The site on this HTH arsR-type domain-containing protein posed a mixed chemical problem. Its strands and loops set valine, leucine and isoleucine side chains among acids and arginines, so a nanobody had to cover greasy patches while accommodating the charges and backbone groups beside them. All the structures here were computed, and every change in binding is a prediction, not a measurement.

Target sequence: MDSIESAKVLKELGHPERLRVFQELSDVGLEGITVGELRDRLKLNGSTLSNYLSNLVAVNLVVQVREGKSIRCTANYDTFDAAFDYIRRNCGKCPATY

Starting nanobody: QVQLVESGGGLVQPGGSLRLSCAASGFTIKDYLVGWYRQAPGKQRELVARFFWSSGGRYADSVKGRFTISGDNAKNTVYLQMNSLKPEDTAVYYCNAQEVITADHDGGYSYWGQGTQVTVSS

Numbering runs sequentially along each chain, not by an antibody scheme. Every mutation was in the nanobody, and each trial was built on and compared with the incumbent, the best design so far.

The first trial paired S54G in CDR2 with G108Q in CDR3. S54 had grazed the target's N76, and G108 its R66. Predicted binding was essentially unchanged. G54 brushed target N76, D78 and T79, while Q108 found no steady partner, suggesting that both positions were peripheral. The starting design remained the incumbent.

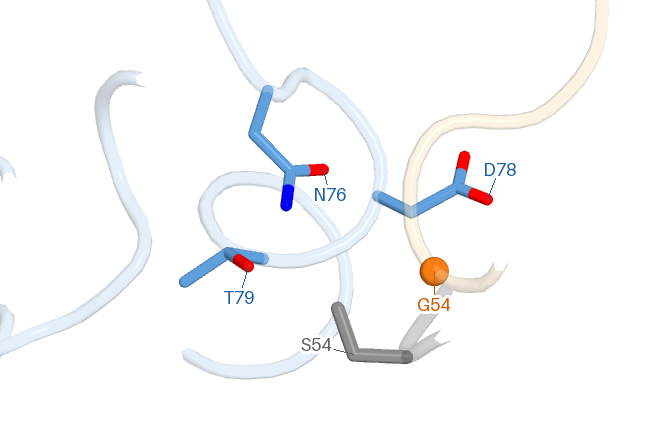
S54G near target N76, D78 and T79, with the old side chain gray, the new one orange and target residues blue. These views use one predicted model apiece and draw its polar contacts as dashes; the text goes by what most predictions agree on, which may be fewer bonds.

Next came G56T and R58L in CDR2, where the glycine had only skimmed target D78 and the arginine had lain against target L30 and Y77. The modelled interaction got stronger, and both mutations were kept. T56 packed on D78 and hydrogen-bonded to it through backbone and side chain, L58 stayed on L30, and the nanobody's R50 gained a hydrogen bond to the backbone of target E31. A hydroxyl suits a carboxylate and leucine suits leucine, so either mutation may have helped.

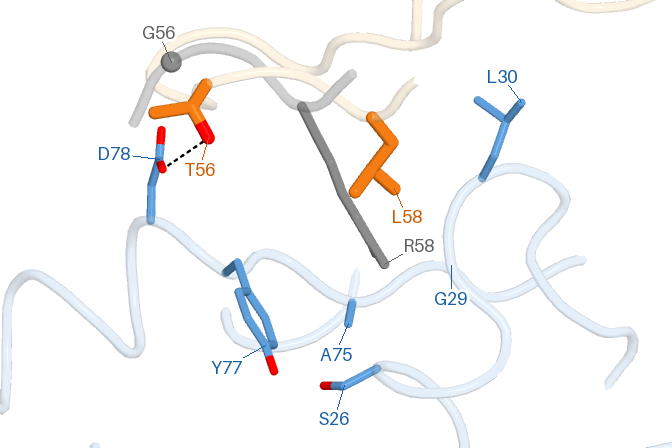
R58L and G56T with target L30, Y77 and D78.

The third trial combined F52K in CDR2 with E99V in CDR3. F52 had rested on target V63, while E99 lay at the fringe of Q64 and V65. Predicted affinity was much lower. K52 still reached V63 and V99 grazed V65, but the nanobody lost hydrogen bonds from R50 to E31 and from Q98 to E67. Putting a charge against valine was a plausible cost, though E99V could have contributed.

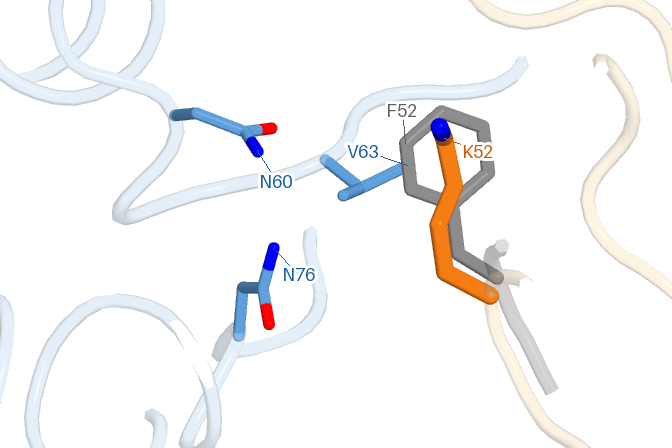
F52K beside target N60, V63 and N76.

L33P in CDR1 was then tried with F52Y, replacing the side chains that covered target V65 and V63, respectively. The design was far less likely to bind, by the model, which could not place it on the target with confidence. Proline removes a backbone NH and may have distorted the nanobody, but the tyrosine's added hydroxyl could not be ruled out.

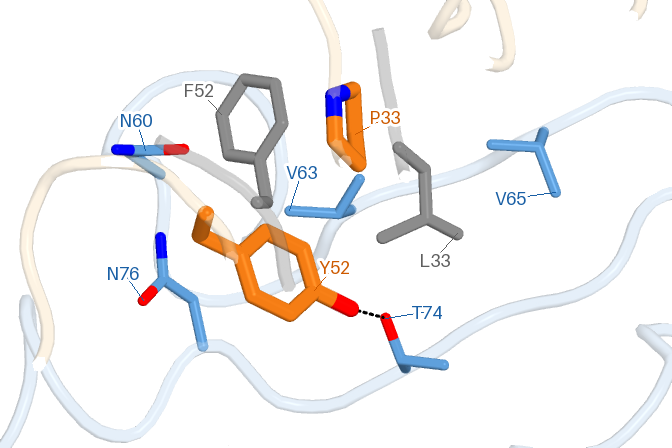
F52Y and L33P with target V63, V65, T74 and N76.

T56S and I101N followed. T56 had engaged target D78, and I101 in CDR3 had made a backbone-to-backbone hydrogen bond with Q64 while packing across Q64, V65, R66 and I71. The pair was predicted to weaken binding. Both replacements kept their hydrogen bonds, but S56 no longer packed on D78, and N101 packed only on Q64. The nanobody's D106 also lost its backbone bond to R66. Polar bonds alone apparently could not make up for the lost hydrocarbon contact.

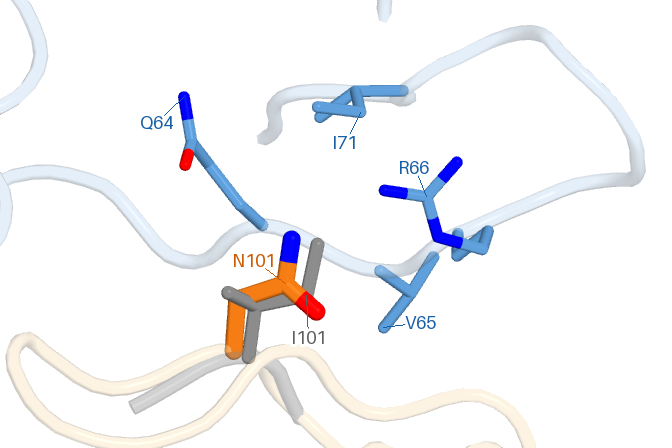
I101N with target Q64, V65, R66 and I71.

The sixth trial made S55A in CDR2 and Q98D in CDR3. S55 had bonded to target D78 through its backbone, and Q98 had touched V65 and hydrogen-bonded to E67. Predicted affinity stayed about level, and the incumbent stood. Alanine preserved the backbone bond, which needs no hydroxyl. D98 kept the V65 contact without the bond to E67, so that bond seemed dispensable here.

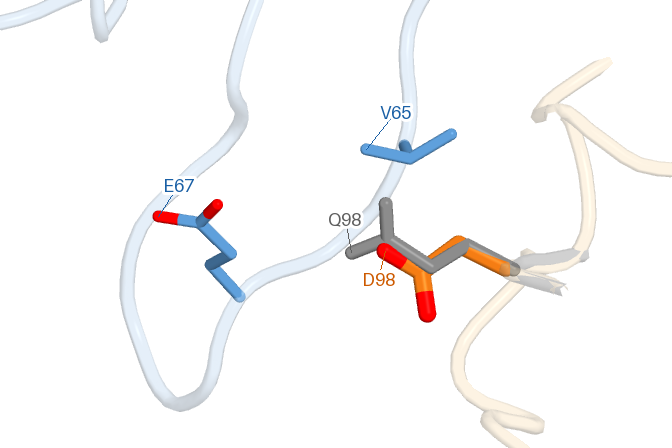
Q98D beside target V65 and E67.

R50H and L58V both fell in CDR2, where R50 had hydrogen-bonded to the backbone of target L30 and E31, and L58 had leaned on L30. The modelled interaction got weaker. H50 packed on L30 and T74 without either bond, V58 touched L30 and Y77, and Q98 let go of E67. Histidine probably lacked the reach to serve that target loop as arginine had, although the smaller valine may have shared the blame.

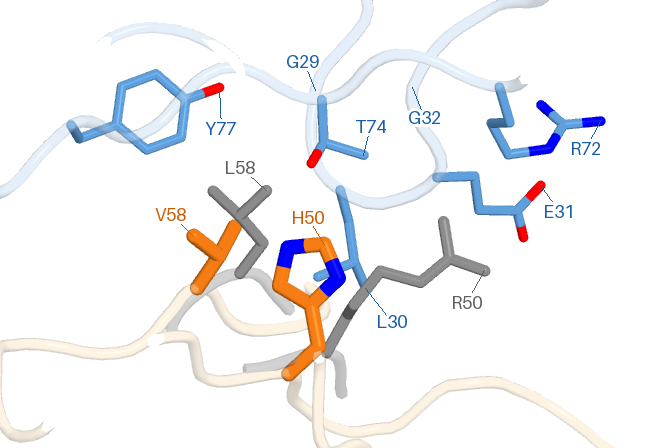
R50H and L58V with target L30, E31, T74 and Y77.

Also in CDR2, W53G and Y59F changed a tryptophan with no steady target contact and a tyrosine at the edge of target L30. Predicted binding was improved, and this pair joined the incumbent. G53 made no steady contact and F59 still only grazed L30, while R50 gained packing on L30 and T56 lost its backbone bond to D78. These contacts did not readily explain the gain, which may have come from the loop settling differently.

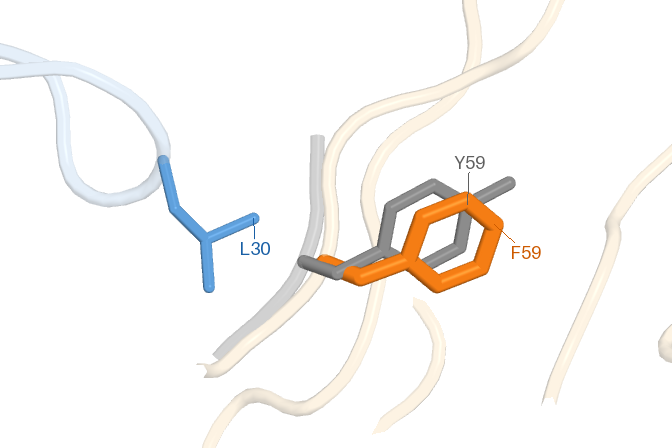
Y59F near target L30.

F59M, made alone, replaced that ring at the margin of target L30. Predicted affinity was lower. Methionine touched L30 just as lightly, and T56 even recovered its backbone bond to D78. The contacts offered no clear cause, but a rigid aromatic ring may have supported CDR2 better than a flexible chain.

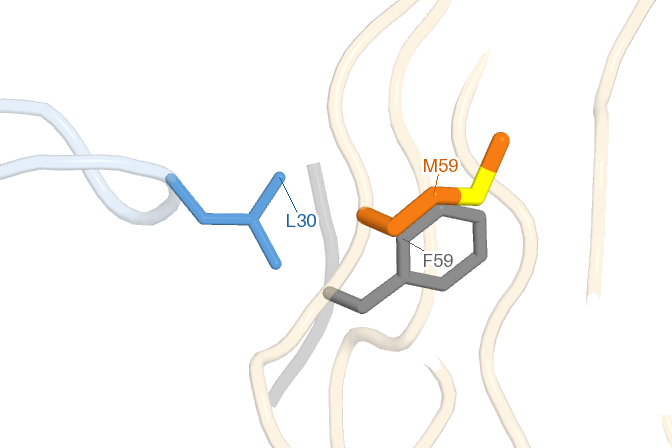
F59M near target L30.

L33V shortened the CDR1 side chain lying on target V65. The modelled interaction was about as strong as before, so leucine stayed. Valine still covered V65, the nanobody's F52 picked up contacts with T74 and N76, and R50 no longer packed on L30 or sat near the like charge of R72. Either aliphatic residue appeared adequate at position 33.

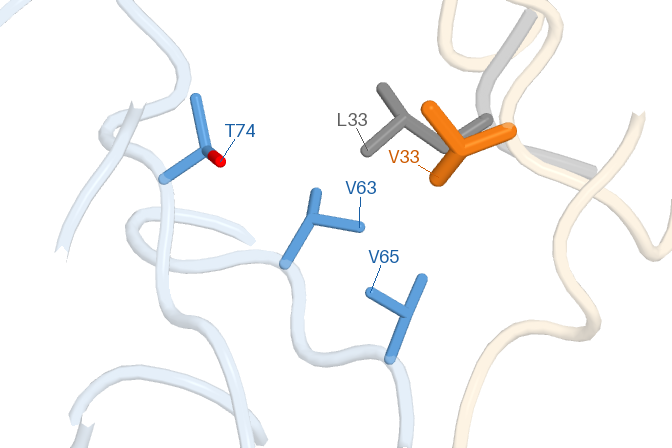
L33V with target V63, V65 and T74.

The eleventh trial joined S55D to V100I in CDR3. S55 by then only skirted target D78, whereas V100 sat on V63. Predicted binding was again about the same, and neither mutation was kept. D55 had no steady contact, and I100 remained on V63. The aspartate presumably stayed clear of the target's acid, while isoleucine preserved the hydrophobic match.

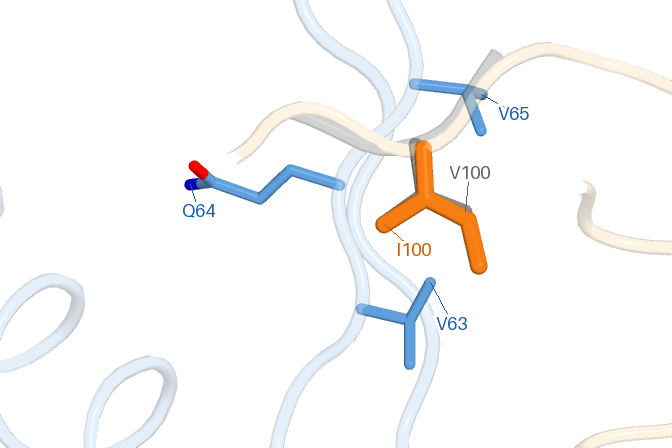
V100I with target V63, Q64 and V65.

V100E then changed the same valine on target V63, this time alone. It was predicted to weaken binding. Glutamate still packed on V63, but the hydrogen bonds from R50 to E31 and Q98 to E67 disappeared. Since the isoleucine variant had also lost the R50 bond, the likelier cost was holding a carboxylate against a nonpolar surface.

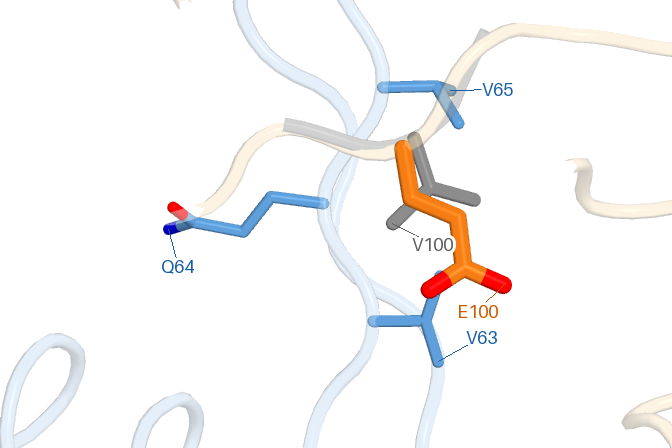
V100E with target V63, Q64 and V65.

F52I and I101V trimmed both the ring on target V63 and the isoleucine spanning Q64, V65, R66 and I71. By the model, this design was less likely to bind. I52 still met V63, and V101 kept the backbone bond to Q64 but fell short of I71. Hydrophobic size may therefore have mattered, though the pairing left open at which position.

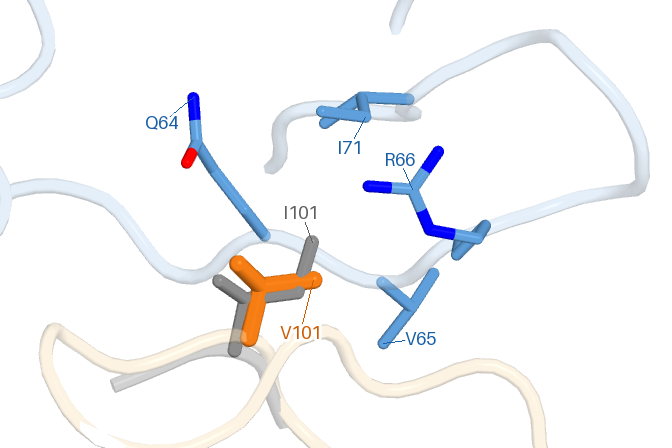
I101V with target Q64, V65, R66 and I71.

G107N altered a CDR3 glycine that had lightly touched target R66. Predicted affinity was higher, and the mutation was carried forward. The asparagine had no steady target contact, but its neighbour D106 exchanged a backbone hydrogen bond to R66 for packing and a salt bridge, and T56 regained its backbone bond to D78. Replacing the flexible glycine probably favored a loop shape that presented the aspartate to the arginine.

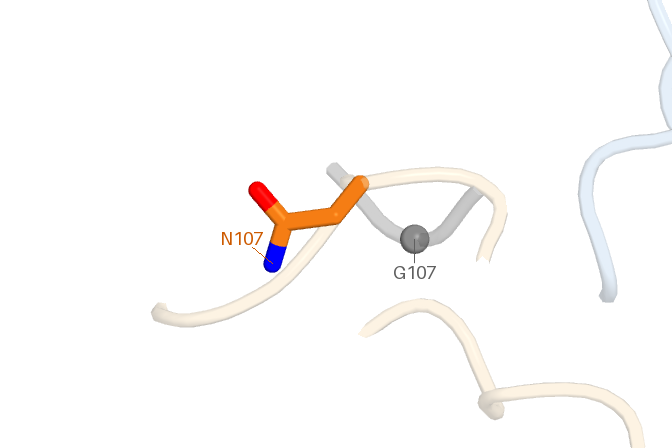
G107N, with no target residue close enough to be drawn.

D106E lengthened the acid that formed this salt bridge with target R66. Predicted binding was reduced. E106 made only a backbone hydrogen bond to R66, and Q98 lost its bond to E67. The charge was the same, so the extra methylene most likely put the carboxylate out of position.

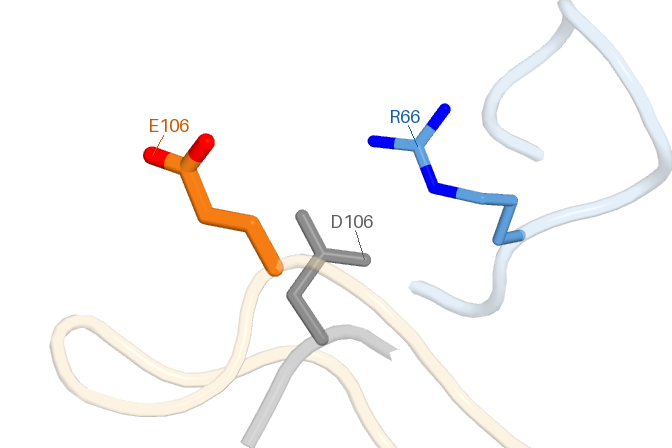
D106E beside target R66.

R50G and E99G removed two charged side chains. R50 had packed on target L30 and bonded to the L30 and E31 backbone, close to R72, while E99 had grazed Q64, V65 and R66. The modelled interaction got much weaker, with no reliable pose from which to read contacts. Losing the arginine's hold was a reasonable explanation, consistent with the R50H trial, but a glycine at 99 might also have loosened CDR3.

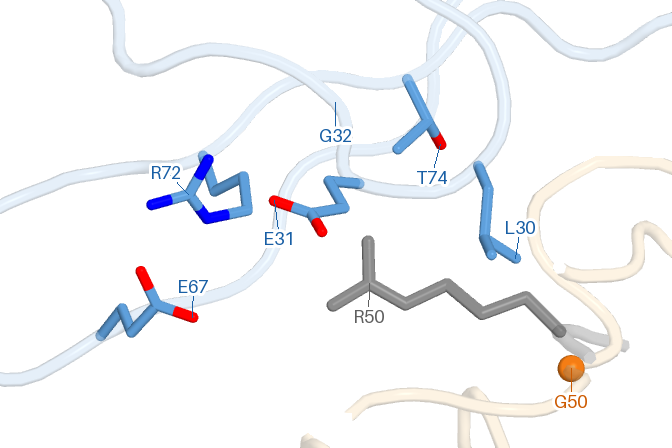
R50G with target L30, E31, G32 and R72.

The best design overall carried G56T, R58L, W53G, Y59F and G107N. Its predicted affinity was much higher than that of the starting nanobody, and its interface was modelled with confidence.

Best nanobody: QVQLVESGGGLVQPGGSLRLSCAASGFTIKDYLVGWYRQAPGKQRELVARFFGSSTGLFADSVKGRFTISGDNAKNTVYLQMNSLKPEDTAVYYCNAQEVITADHDNGYSYWGQGTQVTVSS

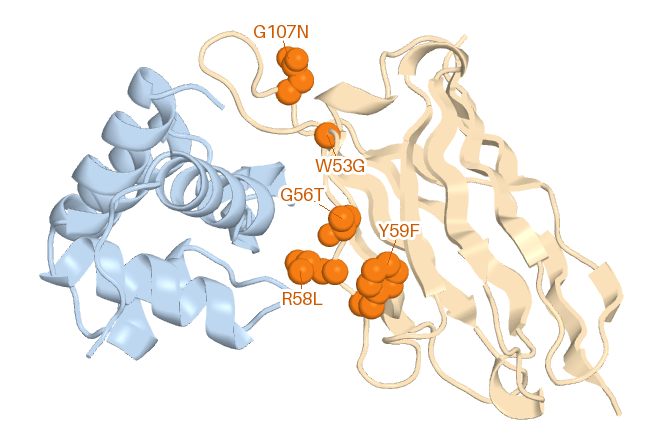
The whole final complex, with the target pale blue, the nanobody pale orange and side chains that differ from the start as orange spheres.

For this target, the predictions favor hydrophobic cover over V63, V65 and I71. On the nanobody, that means leucine or valine at 33, valine or isoleucine at 100, phenylalanine at 52, and isoleucine at 101, whose backbone pairs with target Q64. At the target's L30 and E31, they favor arginine at 50 to bond with the backbone, flanked by L58 and the framework's L47. The evidence for 50, 52, 58 and 101 came only from paired mutations.

Around the edges, the model prefers threonine at 56 beside target D78 and aspartate at 106 against R66, with asparagine at 107 apparently positioning it. An aromatic residue at 59 is also favored despite its slight contact, while 54, 55, 98 and 108 look tolerant. The clearest things to avoid are glutamate at 100 or 106 and methionine at 59. With less certainty, the predictions also argue against proline at 33, lysine at 52, a smaller or polar residue at 101, and giving up the arginine at 50.